Variants of a minibinder against UPF0178 protein EF_0842

The target was UPF0178 protein EF_0842.

Target sequence: MKIFVDGDGSPVKETVIEVAVEKALDVVIVTSVDHYSLKDYPENVSFVYVDKGADAADFKIVQLIKKGDLLITQDYGLASLVLPKGVLVLHQLGYQYTKENIDGLLEQRYFSGQIRRKGGRTKGPKPFTDQDRTTFKQALIELVKRSL

Starting binder sequence: EEEDDEDLTEEEREERREEFEEVLAAFVLRDFYRFVATGLAGDPRARERFVRDLQEKGRLYRTIFFSDPSLYPDERVDALVERLALAQLARLDQ

All structures and binding outcomes described here were predicted by computation, and none was measured.

1. The first mutant carried L29N in binder helix 1, where Leu29 had rested against target Asp103. Under this mutation, interaction with the target was predicted to be strongly favoured, and the mutant became the parent sequence. Asn29 formed a hydrogen bond with Asp103, although the salt bridge from binder Glu22 to target Lys99 was lost. An amide that can donate a hydrogen bond probably suited the carboxylate better than a hydrocarbon did.

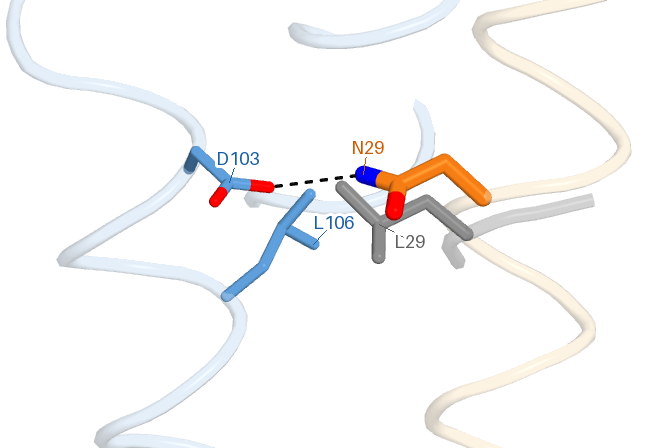
L29N beside target Asp103 and Leu106, with the old side chain in gray, the new one in orange and target residues in blue. These views use one predicted model apiece and draw its polar contacts as dashes; a bond that most other predictions lack is treated as absent in the text.

2. Y33F removed the hydroxyl from a helix 1 tyrosine that lay against target Leu106, Glu107 and Tyr110. The mutation rendered the binder less potent in the prediction and was not kept. Phe33 retained those neighbours and added target Phe111, while elsewhere binder Arg34 gained a salt bridge to target Asp58 and binder Val23 left target Lys85. These contacts did not clearly explain the decline, though the hydroxyl may have suited this partly polar surface.

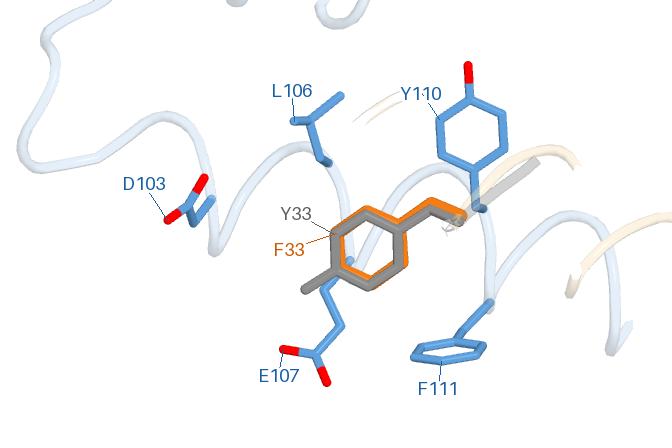
Y33F with target Leu106, Glu107, Tyr110 and Phe111.

3. Y61N changed a helix 2 residue whose ring sat against target Phe59 and Val62. The computed consequence was much worse binding, and the parent sequence was retained. The mutant could not be placed reliably on the target, so its contacts were unknown. A short, polar asparagine was presumably unable to cover the hydrophobic patch as the ring had.

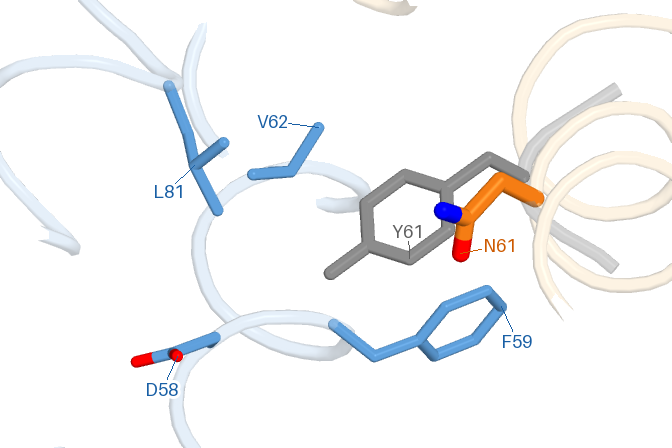
Y61N overlaid on the parent's pose, with target Asp58, Phe59, Val62 and Leu81.

4. Y33L+I64N altered two binder helices. Tyr33 had contacted target Leu106, Glu107 and Tyr110, and Ile64 had contacted target Phe59, Val62 and Gln63. Owing to the pair, the modelled complex weakened greatly, and neither mutation was kept. No dependable binding arrangement emerged. Loss of the aromatic ring, a polar group at a hydrophobic contact, or both could have been responsible.

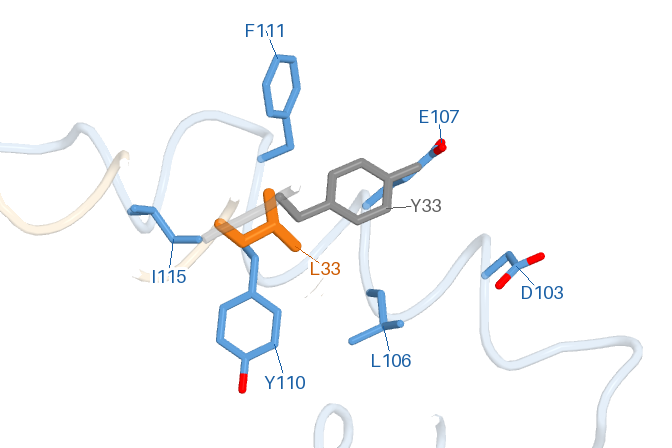
Y33L with target Leu106, Glu107, Tyr110 and Phe111.

5. E1G+E19T replaced two binder glutamates: Glu1, in the terminal loop, had grazed target Lys66, and Glu19, in helix 1, had leaned on target Lys85. Following these mutations, the binder was predicted to bind more strongly, and both entered the parent sequence. Gly1 and Thr19 kept the same partners. Binder Glu22 and Val23 gained contact with target Pro84, while Val23 left Lys85 and the backbone of binder Ala37 lost a hydrogen bond to target Arg117. Helix 1 may have settled better against Pro84, but neither mutation could be credited alone.

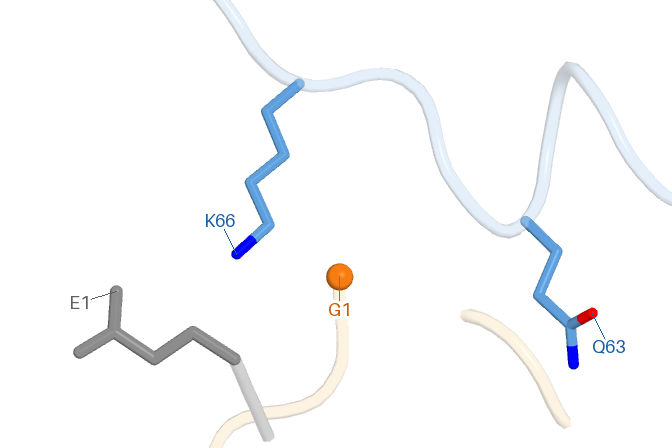
E1G with target Gln63 and Lys66, the earlier binder overlaid on the new pose.

6. R34W replaced a helix 1 arginine that formed salt bridges with target Asp55 and Asp58. With this mutation, interaction was predicted to be disfavoured, and arginine was retained. Trp34 found no stable partner, and binder Arg30 also lost its salt bridge to Asp55. The bulky, neutral ring apparently could not substitute for a positive charge at this acidic patch.

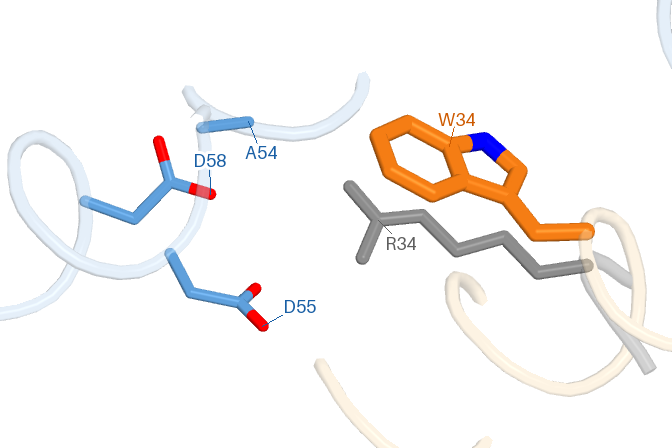
R34W with target Ala54, Asp55 and Asp58.

7. L60E+F65Y changed helix 2, where Leu60 had packed against target Phe59 and Phe65 had only brushed target Lys85. The pair made the modelled binder less potent than the parent sequence and was dropped. Glu60 scarcely reached Phe59, and Tyr65 made only glancing contact with target Val62 and Lys85, although binder Arg91 gained a salt bridge to target Glu107. Reduced cover of Phe59 was a plausible cause, but the mutations were not tested separately.

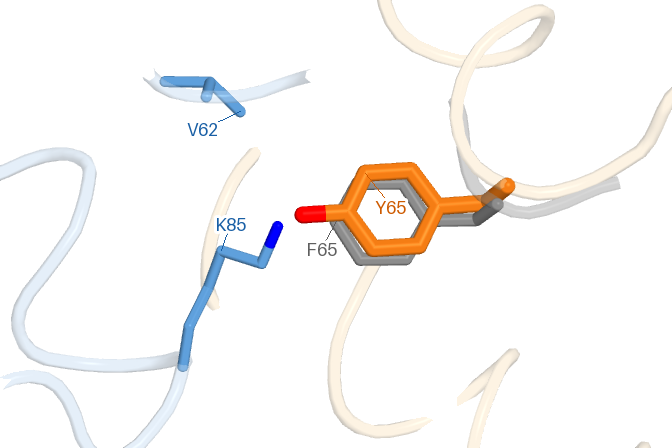
F65Y with target Val62 and Lys85.

8. T19Y+E22Y put two aromatic rings on helix 1. Thr19 had touched target Lys85, while Glu22 had lain against target Pro84 and formed a salt bridge with target Lys99. The predicted result was far poorer binding, so the parent sequence stood. The mutant had no well-defined position on the target. Crowding near Pro84 and Lys85, or removal of the charge that paired with Lys99, might have accounted for this.

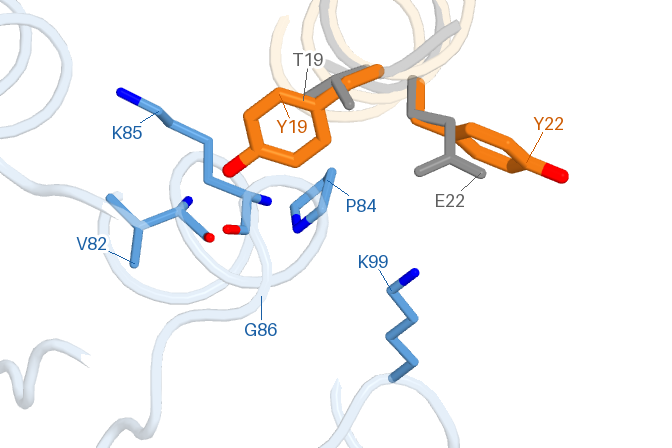
T19Y+E22Y overlaid on the parent's pose, with target Pro84, Lys85 and Lys99.

9. I64L substituted an isomer for the helix 2 isoleucine that contacted target Phe59, Val62 and Gln63. The computed complex stayed about as strong as before, and the mutation was not adopted. Leu64 met the same residues, suggesting that this site accepted either branching pattern in a hydrophobic side chain of this size.

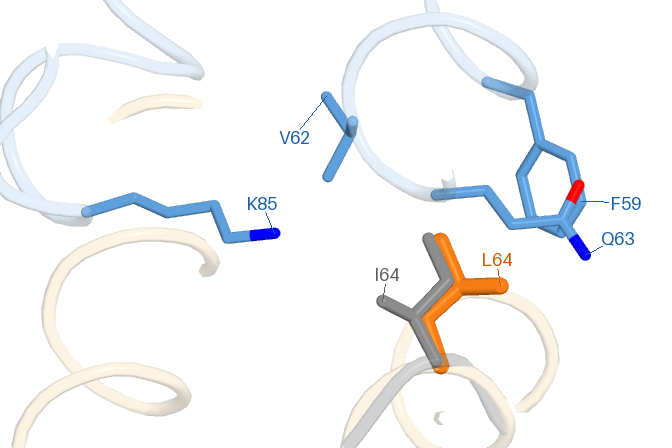
I64L with target Phe59, Val62, Gln63 and Lys85.

10. V36S changed a helix 1 valine in marginal contact with target Gln114. After the mutation, the binder was expected to bind about as strongly as before, and valine was retained. Ser36 likewise only skimmed Gln114. The contact was probably too slight for the change in polarity to matter.

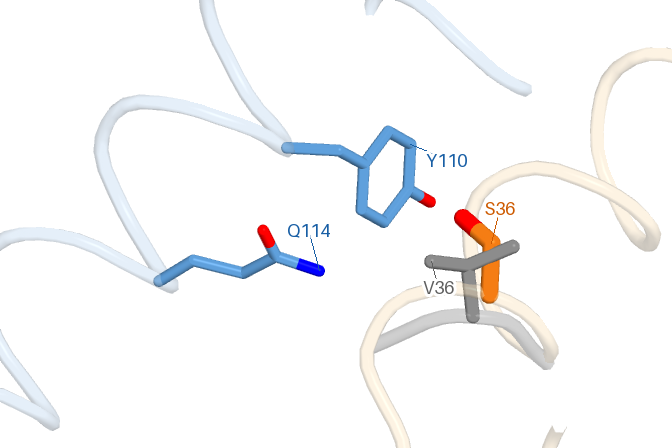
V36S with target Tyr110 and Gln114.

11. F27P+Y61L replaced binder Phe27, which had lightly touched target Leu81, and binder Tyr61, which had covered target Phe59 and Val62. In this mutant, interaction was predicted to be heavily disfavoured, and both mutations were discarded. No trustworthy model of the complex was obtained. Proline lacks a backbone amide hydrogen and may have distorted helix 1, while leucine removed the ring at position 61; the two effects could not be separated.

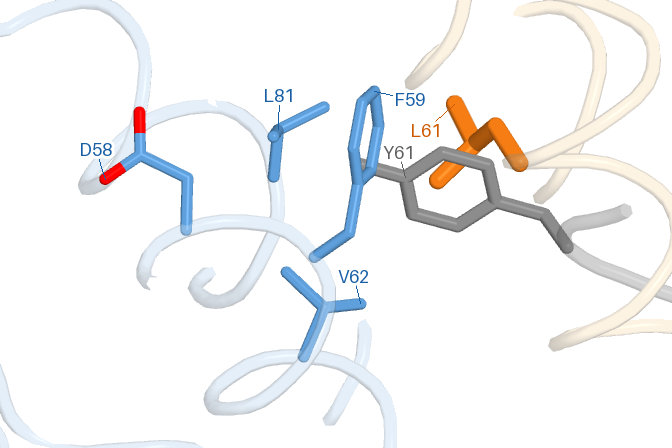
Y61L with target Asp58, Phe59, Val62 and Leu81.

12. R34L placed an aliphatic residue where binder Arg34 had paired with target Asp55 and Asp58. The mutation lowered predicted potency relative to the parent sequence and was not kept. Leu34 made neither salt bridge and only grazed target Tyr110. Together with R34W, this suggested that the position needed its charge and that hydrophobic surface did not compensate.

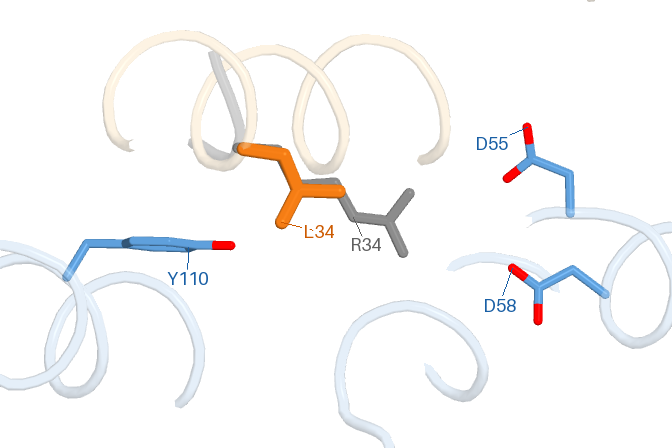
R34L with target Asp55, Asp58 and Tyr110.

13. F27L exchanged the helix 1 ring that had made only faint contact with target Leu81. The consequence in the model was improved binding, and the mutant became the parent sequence. Leu27 packed against Leu81, and binder Tyr61 gained a hydrogen bond to the backbone of target Phe59. The smaller, branched side chain probably fitted this space better and may have let helix 2 seat more closely.

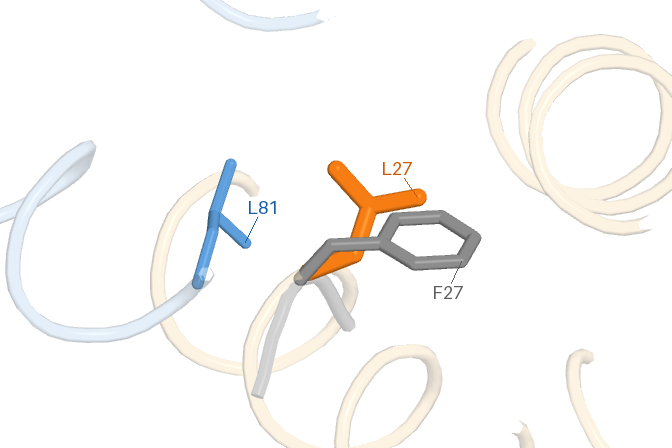
F27L with target Leu81.

14. L60R introduced a positive charge in helix 2, where Leu60 had rested on target Phe59. The modelled complex remained about as stable as before, and leucine was retained. Arg60 still lay against Phe59, probably using its long aliphatic stem or flat guanidinium group, a contact that the shorter glutamate in mutant 7 had largely lost.

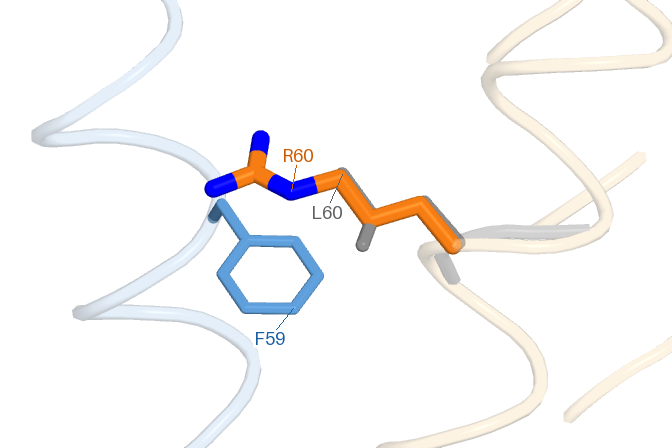
L60R with target Phe59.

15. E3D shortened a binder loop residue that had no persistent contact with the target. Following this mutation, predicted binding was about as strong as before, and the parent sequence was unchanged. Asp3 also had no stable partner. Binder Ala26 lost contact with target Ser80, and binder Tyr61 lost its hydrogen bond to target Phe59, without evident cost.

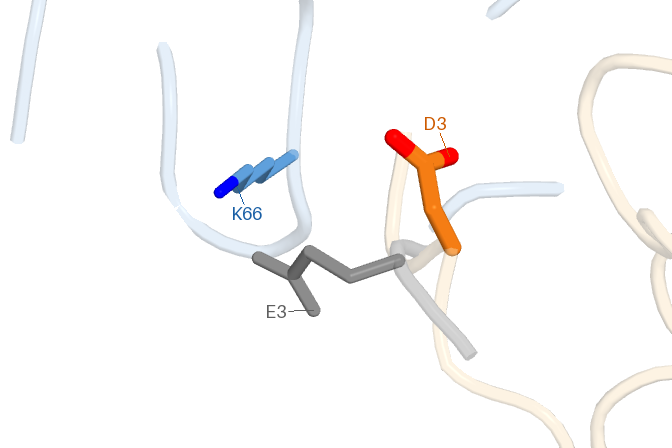
E3D with target Lys66.

The best design overall was mutant 13, which carried E1G+E19T+F27L+L29N relative to the start. It was predicted to bind far better than the starting binder, and its interface was modelled with confidence.

Final binder sequence: GEEDDEDLTEEEREERRETFEEVLAALVNRDFYRFVATGLAGDPRARERFVRDLQEKGRLYRTIFFSDPSLYPDERVDALVERLALAQLARLDQ

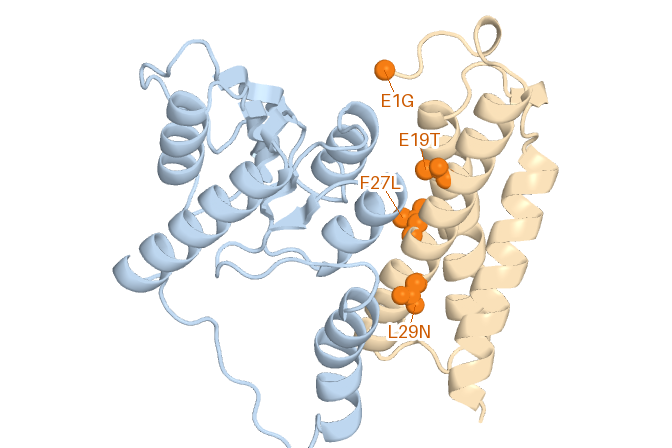
The final complex, with the target in pale blue, the binder in pale orange and the side chains that differ from the start as orange spheres.

Overall, the predictions favoured a binder that met the target's acidic patch with positive charge and covered the hydrophobic surfaces nearby. Binder Arg30 and Arg34 paired with target Asp55 and Asp58, and binder Lys57 also paired with Asp55; of these, only Arg34 was varied. On helix 2, the surface around target Phe59 and Val62 was best served by tyrosine at 61, isoleucine or leucine at 64, and a side chain at 60 able to lie on the ring, either leucine or arginine.

On helix 1, the predictions favoured leucine at 27 against target Leu81 and tyrosine at 33 against target Leu106, Glu107, Tyr110 and Phe111. Binder Thr19, Glu22 and Val23 lined target Pro84 and Lys85, with Glu22 also pairing with target Lys99. Asparagine was strongly preferred to leucine at 29, although its hydrogen bond to target Asp103 was not among the final contacts and may not have been the whole explanation. The changes to avoid were hydrophobic replacements for Arg34, phenylalanine at 33 and asparagine at 61. Tyrosines at 19 and 22, proline at 27, leucine at 33 or 61, glutamate at 60, asparagine at 64 and tyrosine at 65 were disfavoured in the predictions too, but were tested only in double mutants, leaving their individual effects uncertain.